Biochemist: The target is a DUF4371 domain-containing protein from Deuterostomia: MSENLNEQLDKDLSTCRWFSIQCDESVDSSSTAQLMVFIRMVFADFSTKEELLTLIPLRTTTRGVDIYNAIKTYPLEKLVSVTTDGAPGMVGCRVGFIAHCKNDPDFPPFLHYHLPF

The starting nanobody, with both chains numbered sequentially, is: QVQLQESGGGLVQAGGSLRLSCAASGSDSYSLLMGWYRQAPGKQRELLASINRAGEASYADSVKDRFTISRDNAKNTVYLQINSLKPEDTAVYYCNSANLLSDGSNKIYWGQGTQVTVSS

The two are predicted to dock like this:
């Protein structure tokens, strides 16, 4: 019997000591840009785990708030940093996502790194 | 660049106690997790305890009743109180730190170690 991937991620998030979020942009086979959201966790034994959290198609209707809503239910007190990477043409979605995180009073402070495309 | 320096080791009678300290210096990075390991001659280095910035600690089963880890974030220092010492606790004790770098990656720094010798 296989375990649900979301259940495994929830177990890992409950046991990790902190995590970070990485956002990478890619293009699928239909030439649609996608935002890959990865979570990197660090555990009490100094081991790490990186998991793909979600793929979000980047369309004119895709907004940063949708990405923010996808992660806001995680144990945010363990969030240390968010790293973003992507093509200049998709800056609006990324900027909107980070702005929602920083503007939410319940969202704790985090470090934001932006890596050039 | 971060440097870690352990202190507080020495010779102690069985049943005794020591408090180890590890001070971090340097200006490079943000410490996310600090820990203590030990290594007896001919054995692999073993993790004893770790503690995150919020003070949440984890312990190896072999020491959880006798050892207490703590940290002072203002001094960049981690401590290990080791009680009820046994001859088998004789080892070199190392601290380490997992730091967040400015590119979002992690780096682990190690101290040079401090000797603890427990006599029967």
């Amino acid at each position: 019997m296989s375990e649900n991937l979301n259940e495994q991620l929830d177990k890992d998030l409950s046991t990790c000591r902190w995590f970070s979020i990485q956002c990478d942009e890619s293009v699928d086979s239909s030439s649609t840009a996608q935002l890959m959201v990865f979570i990197r966790m660090v555990f009490a034994d100094f081991s790490t785990k990186e998991e793909l959290l979600t793929l979000i198609p980047l369309r004119t209707t895709t907004r940063g708030v949708d990405i923010y809503n996808a992660i806001k239910t995680y144990p945010l007190e363990k969030l240390v940093s968010v790293t973003t990477d992507g093509a200049p043409g998709m800056v609006g979605c990324r900027v909107g996502f980070i702005a929602h995180c920083k503007n939410d009073p319940d969202f704790p402070p985090f470090l934001h790194y932006h890596l050039p495309f | 660049q971060v440097q870690l320096q352990e202190s507080g080791g020495g010779l102690v009678q069985a049943g005794g106690s020591l408090r180890l300290s590890c001070a971090a210096s340097g200006s490079d990075s943000y410490s996310l997790l600090m820990g203590w390991y030990r290594q007896a001659p001919g054995k692999q280095r073993e993790l004893l305890a770790s503690i995150n910035r919020a003070g949440e600690a984890s312990y190896a089963d072999s020491v959880k009743d006798r050892f207490t880890i703590s940290r002072d974030n203002a001094k960049n220092t981690v401590y290990l109180q080791i009680n009820s010492l046994k001859p088998e606790d004789t080892a070199v004790y190392y601290c380490n730190s997992a730091n967040l770098l400015s590119d979002g990656s992690n780096k682990i720094y190690w101290g040079q170690g401090t000797q603890v010798t427990v006599s029967s």

Structural biologist: Every structure and change in binding here is a computed prediction, not a measurement.

Biochemist: What does E56R+A98L+S102R do to the starting design, our template?

Structural biologist: This candidate is predicted to bind more weakly. In the template, the binder's E56 in CDR2 forms a salt bridge with the target's R17, while A98 and S102 in CDR3 rest on the target's F46 and graze its Y113, respectively. The candidate has no reliable pose, so its new contacts are unknown.

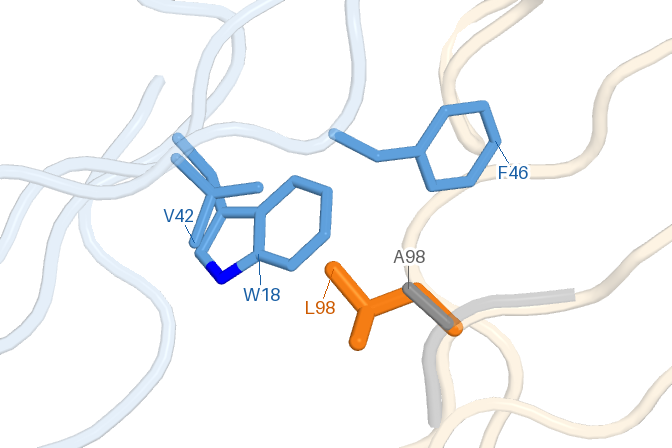
Overlay of A98L near target W18, V42 and F46, with the old side chain gray, the new one orange and target residues blue. In every panel, a dashed line is a polar contact in that particular model; some don't hold up in repeat predictions, and the text doesn't count them.

Biochemist: And E56R+S102R alone?

Structural biologist: Predicted binding is again weaker, with no settled pose, so the loss does not require A98L. In the template's arrangement, R56 would face the target's R17, plausibly turning attraction into repulsion, though S102R may contribute.

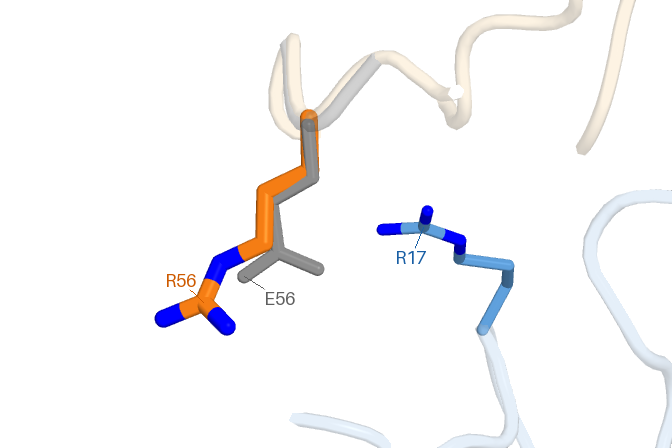
Overlay of E56R beside target R17.

Biochemist: How does S50D fare?

Structural biologist: It is predicted to bind more weakly. The binder's S50 hydrogen-bonds to the backbone of target A44 and lies against target F46. Aspartate cannot be placed with confidence, but it would lose the hydroxyl and put a charge beside an aromatic ring, probably a poor fit.

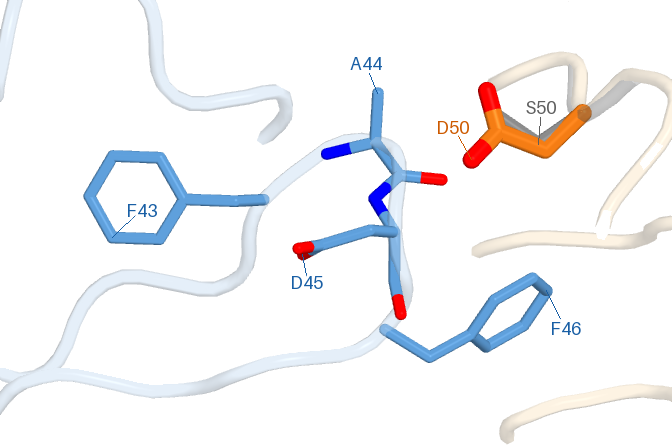
Overlay of S50D near target A44, D45 and F46.

Biochemist: What about L32F+N52I+S102T?

Structural biologist: The prediction is weaker binding, with an uncertain pose. The binder's L32 in CDR1 sits against target W18 and V80, and its N52 hydrogen-bonds to the backbone of target R17. Isoleucine's side chain cannot make that bond, but no swap is isolated.

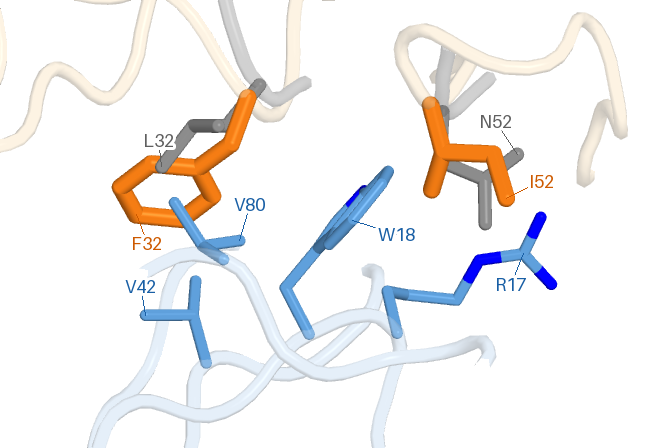
L32F and N52I near target R17, W18 and V80.

Biochemist: And Y30I+E56R?

Structural biologist: That pair is predicted to bind more weakly and finds no clear pose. The binder's Y30 has no steady target contact, so the likelier culprit is the lost salt bridge to target R17.

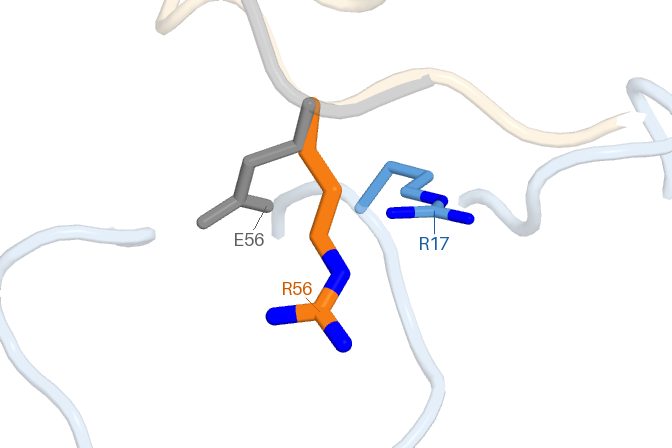
Overlay of E56R next to target R17.

Biochemist: What comes of L101Y+S102R?

Structural biologist: Weaker binding is predicted. The binder's L101 and S102 only brush target Y113, and the larger replacements yield no trustworthy pose, so the contacts don't explain the loss.

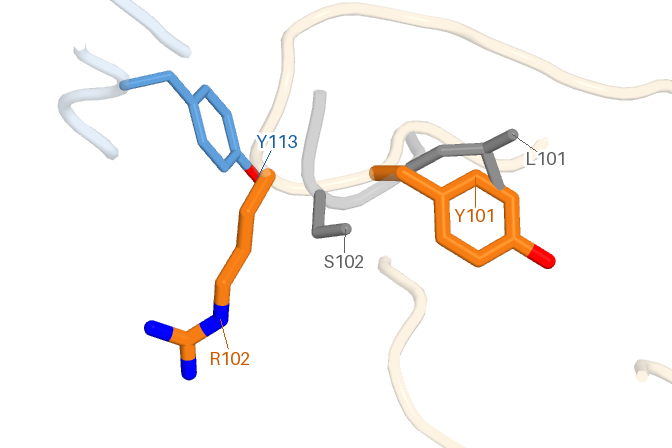
Overlay of L101Y and S102R beside target Y113.

Biochemist: How about S58D+S97T?

Structural biologist: This candidate is predicted to bind more tightly and becomes the template. The binder's S58 only skims target R17 and A44, whereas D58 forms a salt bridge with R17 and rests against A44. Binder position 97 hardly meets target F46 before or after. The new charge pair is a plausible explanation, although the swaps are not separated.

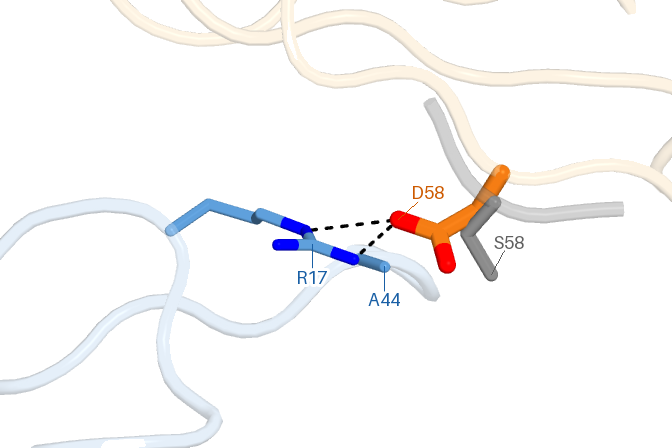
S58D near target R17 and A44.

Biochemist: What does L32F+N52W+G104W do?

Structural biologist: It is predicted to bind much more weakly, without a dependable pose. In the template, the backbone of binder G104 hydrogen-bonds to target R40, while binder L32 and N52 lie against target W18 and R17, respectively. Large rings at these positions may crowd the interface, and losing glycine could restrict the loop.

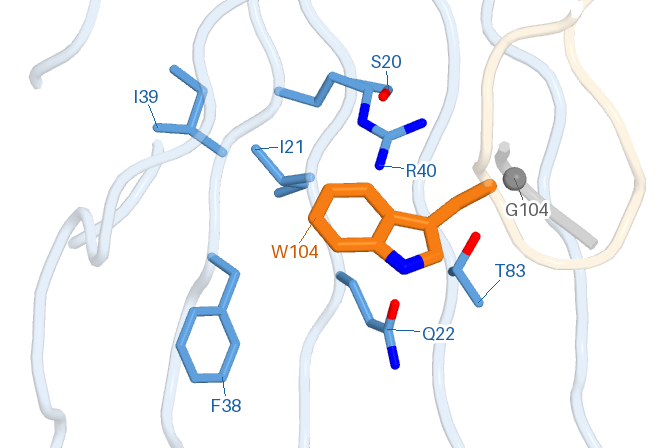
G104W near target S20, F38 and R40.

Biochemist: And E56Y+N106Y?

Structural biologist: Predicted binding is far weaker, and the pose is unresolved. Tyrosine cannot keep the salt bridge from binder E56 to target R17, and it may be too large where binder N106 meets target W18. Either could matter.

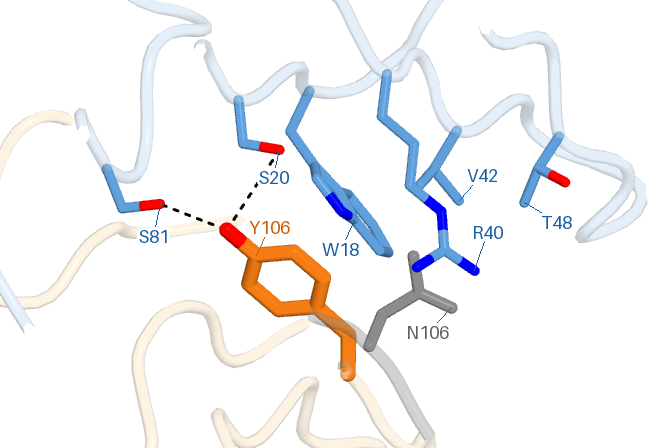
N106Y near target W18, R40 and V42.

Biochemist: What about E56R by itself?

Structural biologist: On this template it is predicted to bind much more weakly, with no convincing pose. The loss belongs to this swap alone. With the binder's E56 and D58 both paired to target R17, an arginine probably disrupts that cluster of charges.

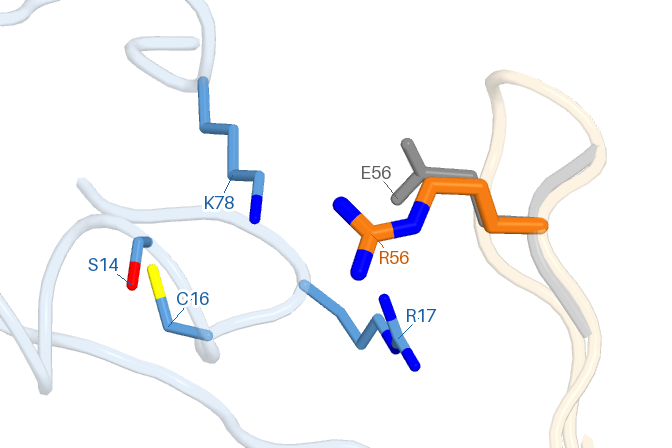
Overlay of E56R near target C16, R17 and K78.

Biochemist: How does G35S+N52W+I108V turn out?

Structural biologist: Much weaker binding is predicted. The binder's G35 grazes target F46 and its I108 leans on that ring, while N52 bonds to the backbone of target R17. Valine could loosen the packing and tryptophan could crowd R17, but there is no firm pose to check.

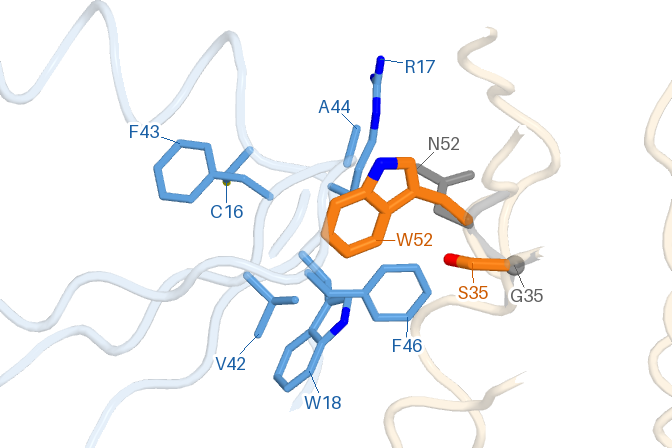
Overlay of N52W and G35S near target R17, W18 and F46.

Biochemist: And N96Y+A98G?

Structural biologist: The pair is predicted to bind far more weakly. The binder's N96 and A98 both press against target F46. Enlarging one and trimming the other may spoil the pocket around that ring, though the new pose is uncertain.

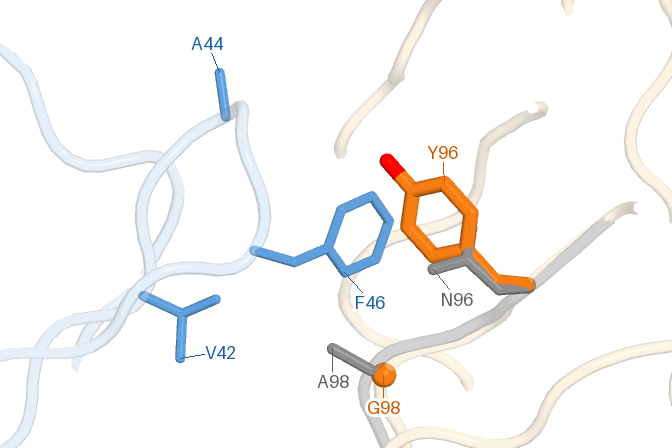
Overlay of N96Y and A98G near target V42, A44 and F46.

Biochemist: What happens with L33K+G104V?

Structural biologist: Binding is predicted to be much weaker, with no reliable placement. The binder's L33 nestles against target R17, A44 and F46, where lysine would bring a positive charge near both an arginine and nonpolar surface. Valine might also disturb the backbone bond from binder G104 to target R40.

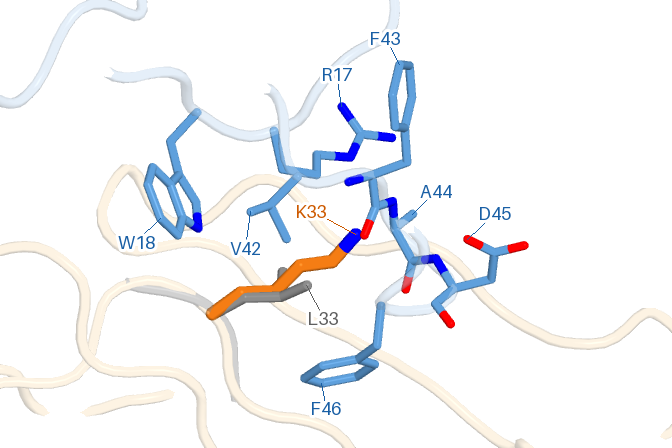
Overlay of L33K near target R17, A44 and F46.

Biochemist: How about N96Q+L100F?

Structural biologist: This one is predicted to bind far more weakly and lacks a clear pose. The binder's N96 touches target F46, and its L100 fits among target W18, S81 and Y113. Both replacements are larger, so crowding is possible at either site.

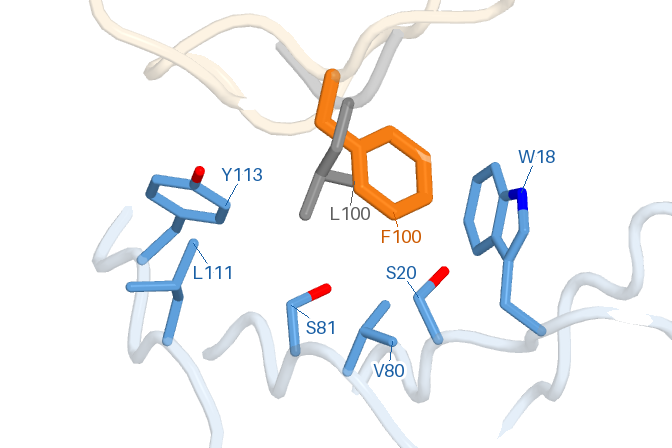
Overlay of L100F near target W18, S81 and Y113.

Biochemist: And L100W?

Structural biologist: Predicted binding is much weaker from this single swap. No dependable pose emerges, but the space among target W18, S81 and Y113 seems to suit leucine better than a broad, rigid ring, consistent with the phenylalanine candidate.

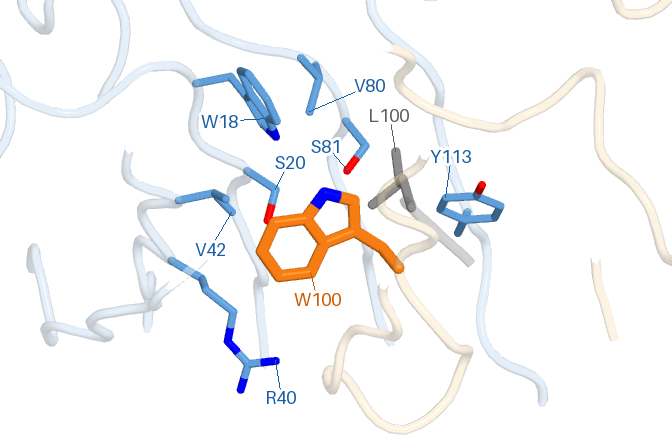
L100W near target W18, S81 and Y113.

Biochemist: What does N52D do?

Structural biologist: It is predicted to bind more tightly and becomes the template. The binder's residue 52 stays against target R17, but trades its backbone hydrogen bond for a salt bridge. Aspartate is nearly the same size as asparagine, so the gain probably comes from charge.

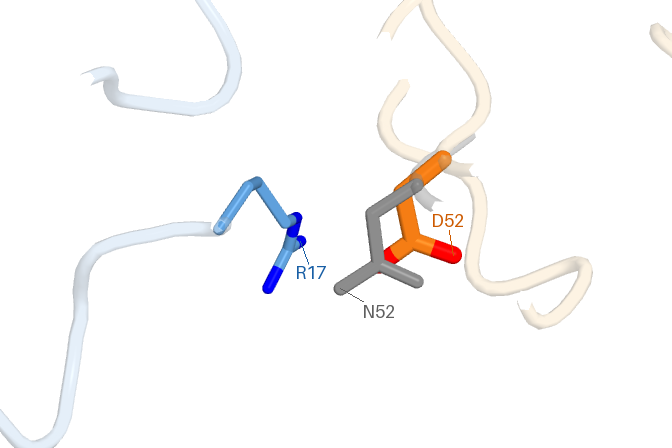
N52D beside target R17.

Biochemist: What about D52A+E56R+A98L?

Structural biologist: This candidate is predicted to bind much more tightly and takes over as the template. The pose shifts. The binder's D52 and E56 give up their salt bridges with target R17. Its A52 now rests on target W18, and its R56 lies along target W18 and P108, hydrogen-bonding to the backbone of target E77 and L79. Binder L98 keeps alanine's contact with target F46 and also reaches V42.

Elsewhere, binder Y30 gains target Y113, binder L32 moves from target W18 and V80 to S81 and L111, and binder L33 leaves target A44. Every earlier candidate with E56R loses predicted binding, including one with A98L. Perhaps the small, neutral A52 lets the binder move so that arginine finds backbone partners, but the gain belongs to the combination.

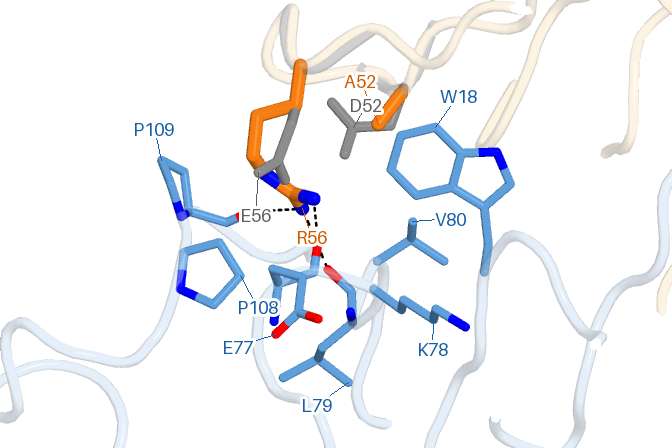
Overlay of E56R and D52A near target W18, E77, L79 and P108.

Biochemist: And A52Y?

Structural biologist: It is predicted to bind much more weakly, with no settled pose. The binder's A52 sits against target W18, where tyrosine probably lacks room. The earlier candidates with isoleucine or tryptophan here also fit a preference for compact side chains.

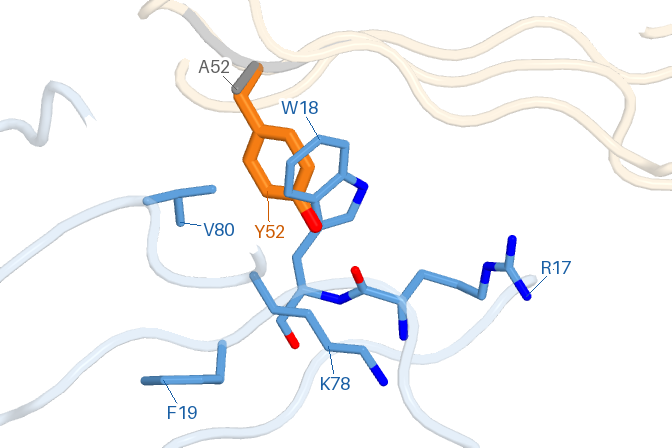
Overlay of A52Y near target R17, W18 and V80.

Biochemist: Which design is best overall?

Structural biologist: The one carrying N52A+E56R+S58D+S97T+A98L relative to the start. It is predicted to bind much more tightly than the starting nanobody, with a confidently modelled interface.

Its sequence is: QVQLQESGGGLVQAGGSLRLSCAASGSDSYSLLMGWYRQAPGKQRELLASIARAGRADYADSVKDRFTISRDNAKNTVYLQINSLKPEDTAVYYCNTLNLLSDGSNKIYWGQGTQVTVSS

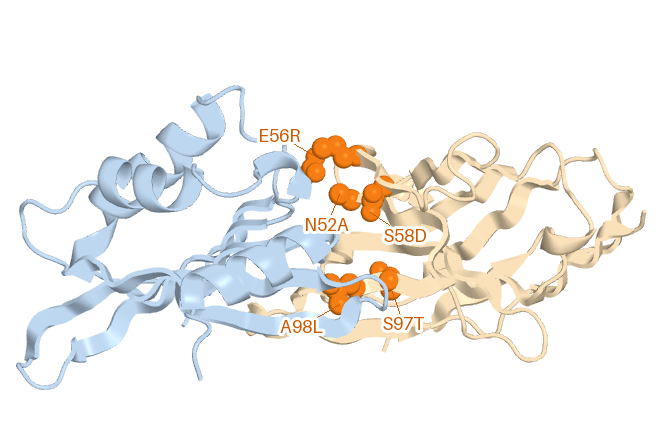
The final complex, with the target pale blue, the binder pale orange and side chains that differ from the start as orange spheres.

Biochemist: What does this target want from a binder?

Structural biologist: The predictions favor close packing around the target's F46 and W18. The binder's L33, S50, N96, L98 and I108 surround F46, with the two leucines also covering target V42. Against W18 they favor a small residue at binder position 52, alongside a hydrogen bond from binder S50. Binder Y30, L32 and L100 supply nonpolar surface for the patch around target L111 and Y113.

Polar contacts complete the fit: an acidic side chain at binder position 58 for target R17, a backbone bond from binder G104 to target R40, and arginine at binder position 56 for the backbone of target E77 and L79. That arginine is favored only in the shifted pose, together with A52 and L98; the original pose prefers acids at 52 and 56.

The predictions argue against aspartate at binder position 50, large rings at 52 or 100, and a positive charge facing target R17. Replacing binder L33, N96 or G104 also looks risky, though those swaps appear only in combinations.